The target is a thioredoxin domain-containing protein from Hymenobacter, and the sequence here may be just one domain of it. The site combines an exposed strand edge, a hydrophobic patch beside it, and the charged end of a helix with the loop that follows.

Target sequence: MKIIDTNDEGLRTLIHDYPRVLAKFTSSNCPICELLAPPFERFALDTTYQTTAFLRLDASENPVARKMMDTKVAPFFVSYCRGQLVECDTLRTEEEVLQMLRQLQGCTDTAAVPV

Starting design, a 90-residue minibinder: MEITRISEVEEGYIKIEFEVERGGRKVKRLSLIDLIKGEEEFLPMEFPEEVKRKIIREFIKKYKELKEKGKSKEEIIKELFKELKKLLNQ

This is the structural model for those sequences.
Amino acid sequence: MKIIDTNDEGLRTLIHDYPRVLAKFTSSNCPICELLAPPFERFALDTTYQTTAFLRLDASENPVARKMMDTKVAPFFVSYCRGQLVECDTLRTEEEVLQMLRQLQGCTDTAAVPV
Amino acid sequence: MEITRISEVEEGYIKIEFEVERGGRKVKRLSLIDLIKGEEEFLPMEFPEEVKRKIIREFIKKYKELKEKGKSKEEIIKELFKELKKLLNQ
Repeated sequence: MKIIDTNDEGLRTLIHDYPRVLAKFTSSNCPICELLAPPFERFALDTTYQTTAFLRLDASENPVARKMMDTKVAPFFVSYCRGQLVECDTLRTEEEVLQMLRQLQGCTDTAAVPV
Repeated sequence: MEITRISEVEEGYIKIEFEVERGGRKVKRLSLIDLIKGEEEFLPMEFPEEVKRKIIREFIKKYKELKEKGKSKEEIIKELFKELKKLLNQ
């Protein structure tokens, strides 16, 4: 699936349009954001994740995304299962992104992830 | 579940950070609450809707009370943390 460049309003809508969503919050002058761009695109196109929406937001232009990051640095990743946030963190490697994706694949079309 | 931090990231916006264990891993989560609108900003806590509404209601009440008394941001956050723990029986 093509990566969706979006904003705070699009995030609010899109987390309910797909069964699973992985959002990447970026900033300017972010070498790790650039490092992770190719694997993020590769995962988005991988048929394993064909029902997962991959979103990209520029935190400098999106106040809610910025508030979610707060003092953390980009790239900040947030996953959603049926519109509910299930994991968030600054990630630095392809393997860390893949780990978050694996956790997200446990999300079904039913009941929210248990506490 | 462990609440790890509460902060006011902008006036009237409260961020709650917490960790849950899933599949033998600690997983970080957050909730962002807009105390002006009285609603959770698309980052809900993993609680029944009634529990979430009660948290928001009590946070608004406590926040307004302490702001009117001229309390510092640090004191307001400390009191909100106590209130959250009470509401969650922790």

All the structures and binding effects below are computed, and none has been measured. Each round mutates the best design so far, called the parent, and is compared with it. At the outset, the binder's third strand runs along target residues Leu85 to Asp89, while its second strand and a nearby loop face the target's Lys67, Asp70 and Lys72.

Round 1 is K15A, and the predicted effect is strongly negative. In the parent, Lys15 on the binder's second strand lies against the target's Asp70 and forms a salt bridge with it. Alanine has neither the reach nor a polar group to do this, and the variant cannot be placed on the target with confidence. The loss of a polar link to this loop is the likely cause. The starting design remains the parent.

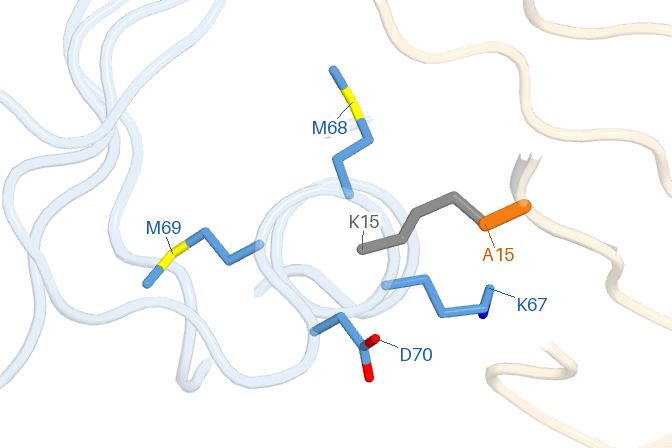
K15A laid onto the parent's pose near target Lys67, Met68, Met69 and Asp70, with the old side chain in gray, the new one in orange and the target's residues in blue. In every panel, a dashed line is a polar contact in that particular model; a bond that most other predictions lack is treated as absent in the text.

Round 2 tries L30F, which ranks lower. Leu30, on the binder's third strand, sits in the hydrophobic patch made by the target's Met68, Phe76, Leu85 and Cys88. Phenylalanine touches the same residues, so its flat, larger ring presumably just fits them less well. Elsewhere, binder Lys15 gains a hydrogen bond to the backbone of target Met68, but binder Glu17 comes close to the like-charged target Asp70. Leucine stays.

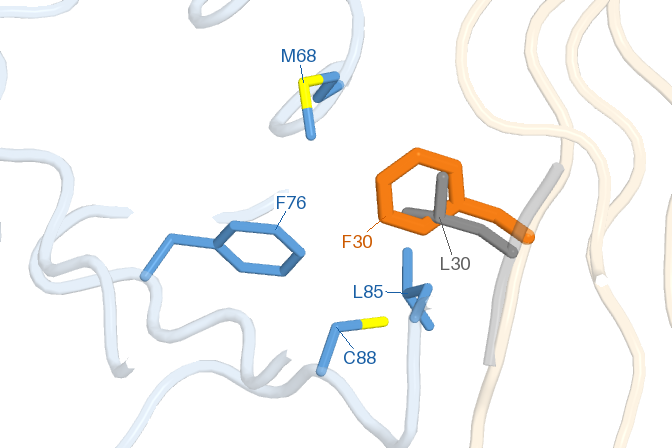
L30F among target Met68, Phe76, Leu85 and Cys88.

Round 3 combines K28Y/L30W and is far less likely to bind, by the model. The parent's Lys28, also on the third strand, pairs its backbone with target Cys88 and makes a salt bridge with target Asp89, although it lies near the positive target Lys72. Tyrosine gives up that charge, and tryptophan puts still more bulk where Leu30 was. No reliable binding pose emerges. Either mutation could be responsible, and both are dropped.

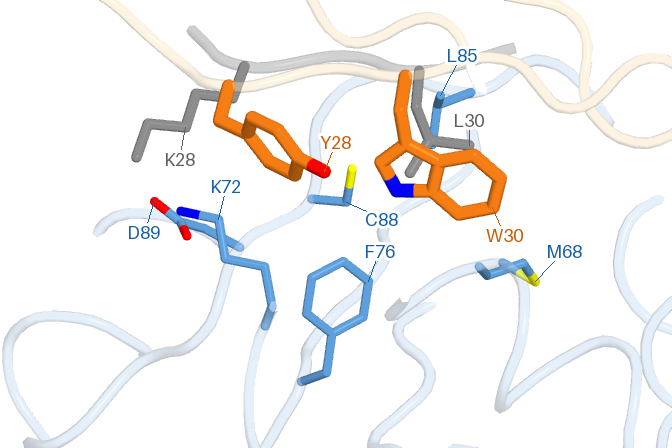
K28Y/L30W with target Met68, Lys72, Phe76, Leu85, Cys88 and Asp89.

Round 4, K15N/R29W, leaves predicted binding about the same. Asn15 cannot form the salt bridge, but it stays against target Asp70 and hydrogen bonds to the backbone of target Lys67 and Met68. On the third strand, Trp29 keeps the hydrogen bond that Arg29 makes to the backbone of target Val86, while losing the packing against Leu85 and Val86. The binder also picks up hydrogen bonds from Ser7 to target Asp70 and from Arg25 to target Gln103. Gains and losses may be cancelling, and the parent is unchanged.

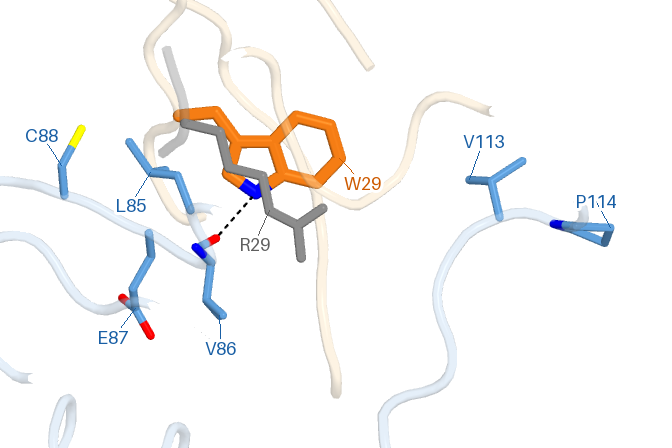
R29W beside target Leu85, Val86, Glu87, Cys88, Val113 and Pro114.

Round 5 makes L30K/E46R, a large predicted loss. Lysine brings a charge into the hydrophobic patch that Leu30 fills, while arginine reverses the charge of Glu46, a binder loop residue resting on target Val115. The prediction no longer settles on a pose. Burying a charge is costly, so L30K is the more natural suspect, but the pair does not prove it. Neither mutation is kept.

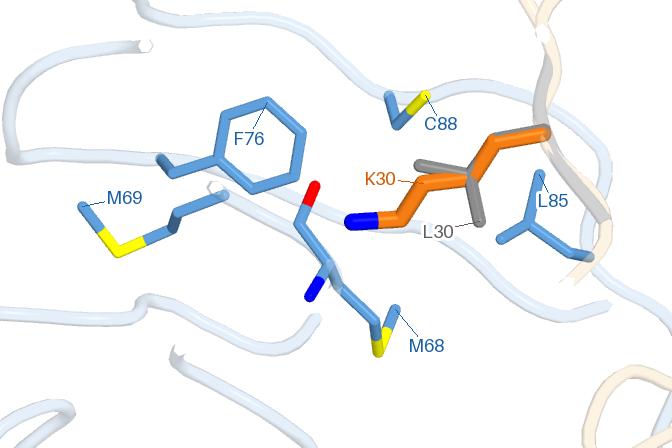
L30K laid onto the parent's pose, with target Met68, Met69, Phe76, Leu85 and Cys88.

Round 6 is F42L/E46S, and the predicted effect is roughly neutral. Phe42, in the same binder loop as Glu46, contacts the target's Leu11, Ile15 and Met68, whereas the smaller leucine reaches only Met68. Ser46 gives up the contact with target Val115 and just grazes Val113. Shedding this much packing at no clear cost suggests that neither original side chain is essential. The parent stays as it is.

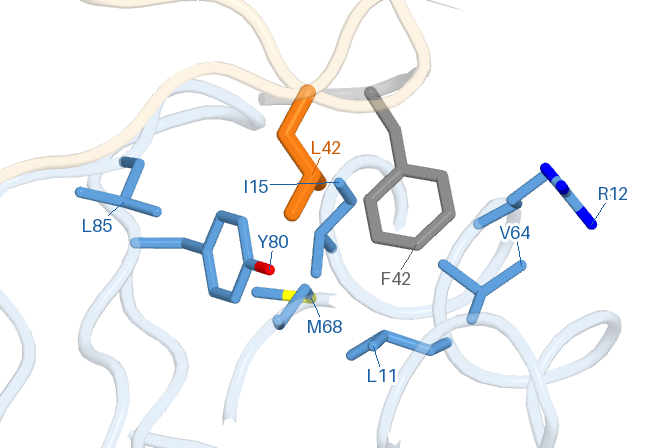
F42L with target Leu11, Arg12, Ile15, Val64, Met68, Tyr80 and Leu85.

Round 7 tests R29Y, which is predicted to diminish binding sharply. The binder's Arg29 lies along target Leu85 and Val86 and hydrogen bonds to the Val86 backbone, and with tyrosine there is no trustworthy pose to inspect. A long, flexible side chain may suit the strand edge better. Yet tryptophan is tolerated here alongside K15N, so a general dislike of rings cannot be the explanation, and the contacts offer no other. Arg29 is retained.

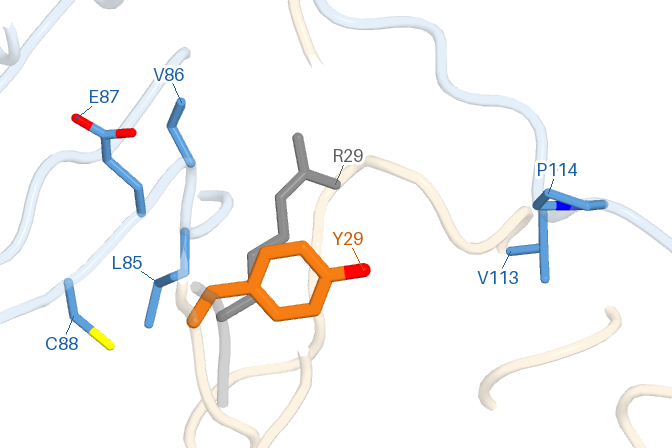
R29Y beside target Leu85, Val86, Glu87, Cys88, Val113 and Pro114.

Round 8 introduces V9P and ranks higher. Val9 sits in a binder loop against the target's Lys67 and Asp70, and proline keeps those contacts. Because proline restricts the backbone, it may hold the loop in a shape that suits the site. Meanwhile binder Lys15 trades its salt bridge with target Asp70 for a hydrogen bond to the backbone of target Met68, which suggests that the salt bridge itself is dispensable. The V9P design becomes the parent.

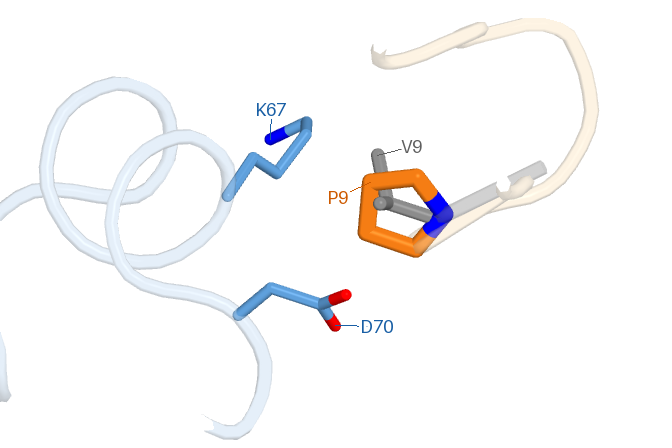
V9P next to target Lys67 and Asp70.

Round 9, Y13Q/E41Q, ranks much lower. Tyr13 on the binder's second strand leans on target Lys67, and glutamine replaces that packing with a hydrogen bond. Glu41 on the fourth strand has a salt bridge to target Arg12, which the neutral Gln41 hardly reaches. Binder Pro9 also loses touch with target Asp70. An exposed hydrogen bond may be a poor substitute for a ring lying along a lysine, but the two mutations cannot be separated. Both are discarded.

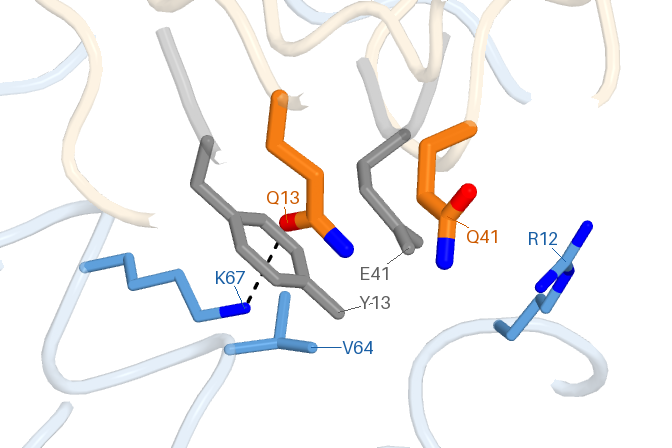
Y13Q/E41Q with target Arg12, Val64 and Lys67.

Round 10 is R25L, and it brings a large predicted loss. In this parent, Arg25 on the binder's third strand only brushes the target's Gln99 and Gln103, and leucine does the same, so the contacts do not account for the drop. One possible clue is that Arg25 forms a salt bridge with target Glu87 in the starting design, and this polar surface may favor a long, charged neighbor. Arginine stays.

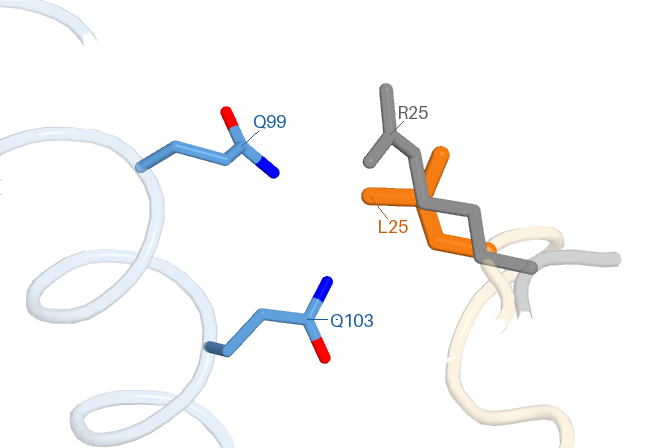
R25L near target Gln99 and Gln103.

Round 11 tries K15M, which the model finds much less likely to bind. The parent's Lys15 hydrogen bonds to the backbone of target Met68 and rests on Asp70. Methionine has a similar length but cannot donate that bond, and the pose becomes uncertain. Taken with the alanine and asparagine results, this points to a need for a hydrogen bond donor more than for length. The mutation is not carried forward.

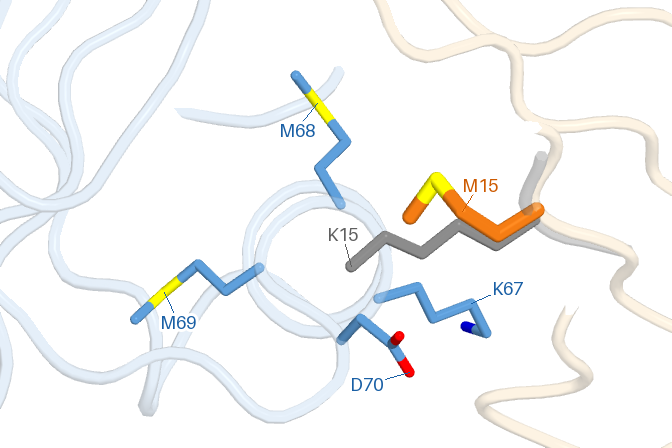
K15M with target Lys67, Met68, Met69 and Asp70.

Round 12 makes P44A, and the predicted effect is positive. Pro44, in the binder loop after the fourth strand, makes only glancing contact with the target's Gln84 and Leu85, while alanine settles against Leu85. Removing the proline ring plausibly frees the loop to approach the strand edge. The gain comes even though binder Glu41 loses its salt bridge with target Arg12 and binder Phe42 leaves target Leu11. The parent now carries V9P/P44A.

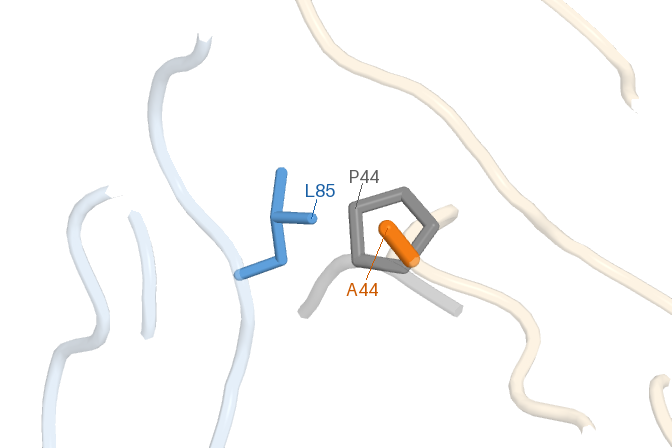
P44A next to target Leu85.

Round 13, F42P/E46S, is predicted to boost binding. Phe42 in this parent touches the target's Met68 and Leu85, whereas Pro42 only skims Arg12, Ile15 and Gly83. Ser46 leaves target Val115 and has little contact of its own. Binder Ala44 also comes off target Leu85, but new contacts appear: binder Met1 meets target Val115, binder Arg25 hydrogen bonds to target Gln103, and binder Glu41 lies against target Val64.

Since both new side chains touch so little, the benefit probably comes from a reshaped loop. E46S also appears in the neutral round 6, but with a different partner and parent, so neither mutation can take the credit alone. Both join the parent.

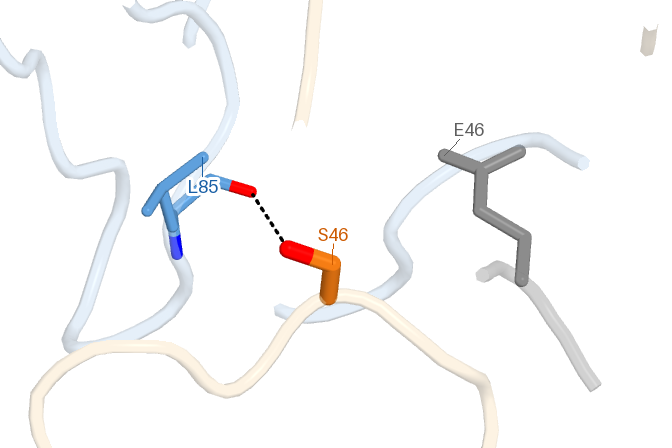
E46S near target Leu85, with the old binder laid onto the new pose.

Round 14 is G23N, with essentially no predicted change. Gly23, in the binder loop between the second and third strands, has no consistent contact with the target. Asparagine adds a hydrogen bond to target Gln103, while binder Met1 loses target Val115. A hydrogen bond at an exposed rim often earns little, because water can satisfy the same groups. Glycine stays.

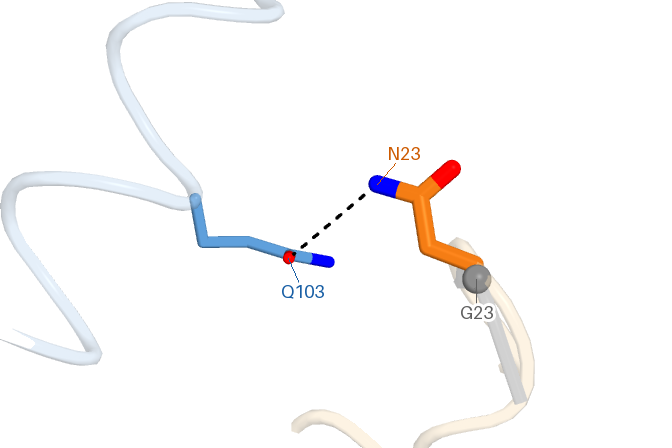
G23N next to target Gln103.

Round 15 tests K15N alone, and it ranks about level with the parent. Binder Lys15 now hydrogen bonds to the backbone of target Met68 and Met69 and touches Asp70, while asparagine bonds to the backbone of Lys67 and Met68. Elsewhere, binder Arg5 and Glu17 approach like charges on target Lys72 and Asp70, respectively. The hydrogen bonds from binder Arg25 to target Gln103 and from binder Met45 to target Leu85 disappear. That the variant holds its rank anyway supports the idea that a neutral donor can do the job at position 15. Lysine is kept.

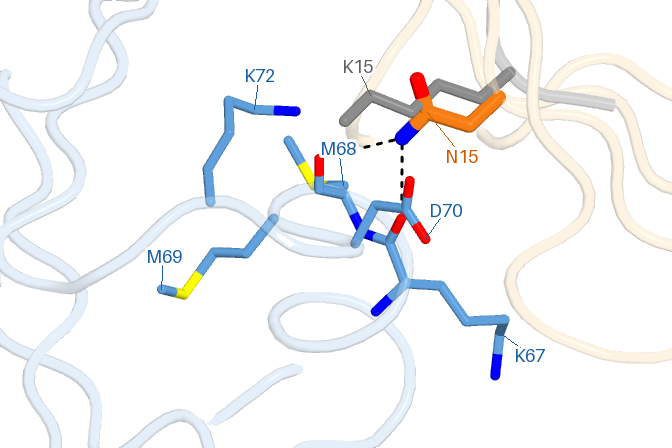
K15N with target Lys67, Met68, Met69, Asp70 and Lys72.

Round 16, E41F, has a strongly negative predicted effect. Glu41 and Phe41 both rest on target Val64, so the ring finds no new partner. The surrounding contacts shift: binder Met1, Pro9 and Arg25 lose their links to target Val115, Lys67 and Gln103, respectively, and binder Lys28 nears the like-charged target Lys72. New contacts from binder Arg22 to target Gln103 and from binder Arg29 to the target Leu85 backbone evidently do not compensate. The ring may disturb how the binder sits, or the negative charge may matter even without a salt bridge, which would also fit round 9. Glutamate stays.

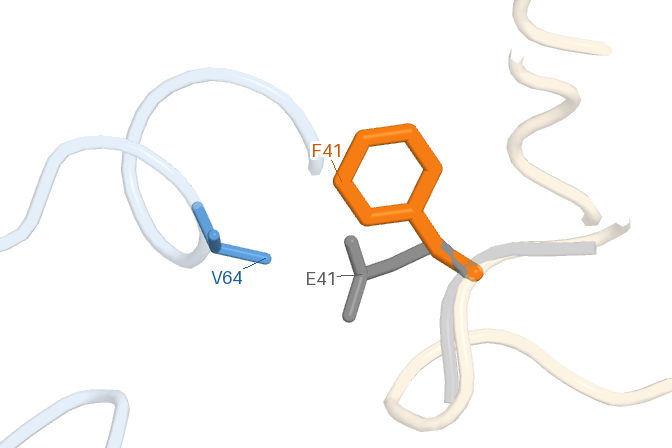
E41F next to target Val64.

The best design overall is the one from round 13, carrying V9P/F42P/P44A/E46S. It ranks far above the starting design, and its predicted interface is confident.

Final sequence: MEITRISEPEEGYIKIEFEVERGGRKVKRLSLIDLIKGEEEPLAMSFPEEVKRKIIREFIKKYKELKEKGKSKEEIIKELFKELKKLLNQ

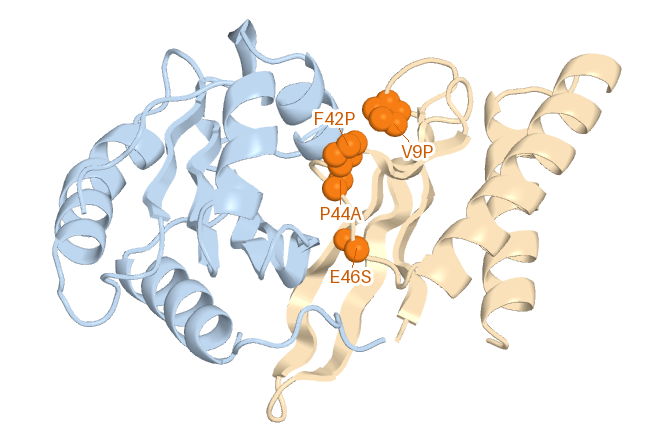
The whole final complex, with the target in pale blue, the binder in pale orange and the side chains that differ from the start as orange spheres.

For this target, the predictions favor a binder that pairs with the exposed strand. In the final model, binder Lys28, Arg29 and Met45 hydrogen bond to the backbone of target Cys88, Val86 and Leu85, respectively. Position 30 does best with leucine in the patch of target Met68, Phe76, Leu85 and Cys88, and every variant with a ring or a charge there ranks lower. Long, positive side chains are the best-supported choice at binder positions 25, 28 and 29, with Arg25 and Lys28 pairing with target Glu87 and Asp89.

At the helix end around target Lys67 to Asp70, the predictions favor a hydrogen bond donor at binder position 15, either lysine or asparagine, and proline at position 9. Tyr13 against target Lys67 is worth keeping, though it is never tested alone. The binder loop from 42 to 46 seems to depend on shape more than on bulk. With Pro42, Ala44 and Ser46, it sets the unchanged Leu43 against target Asp8, Leu11, Arg12 and Val64, and Ala44 against target Met68.

The predictions argue against alanine or methionine at binder position 15, leucine at 25, tyrosine at 29 and phenylalanine at 41. All the mutations carried forward lie in loops, so the computed results favor preserving the strand contacts and adjusting the loops around them.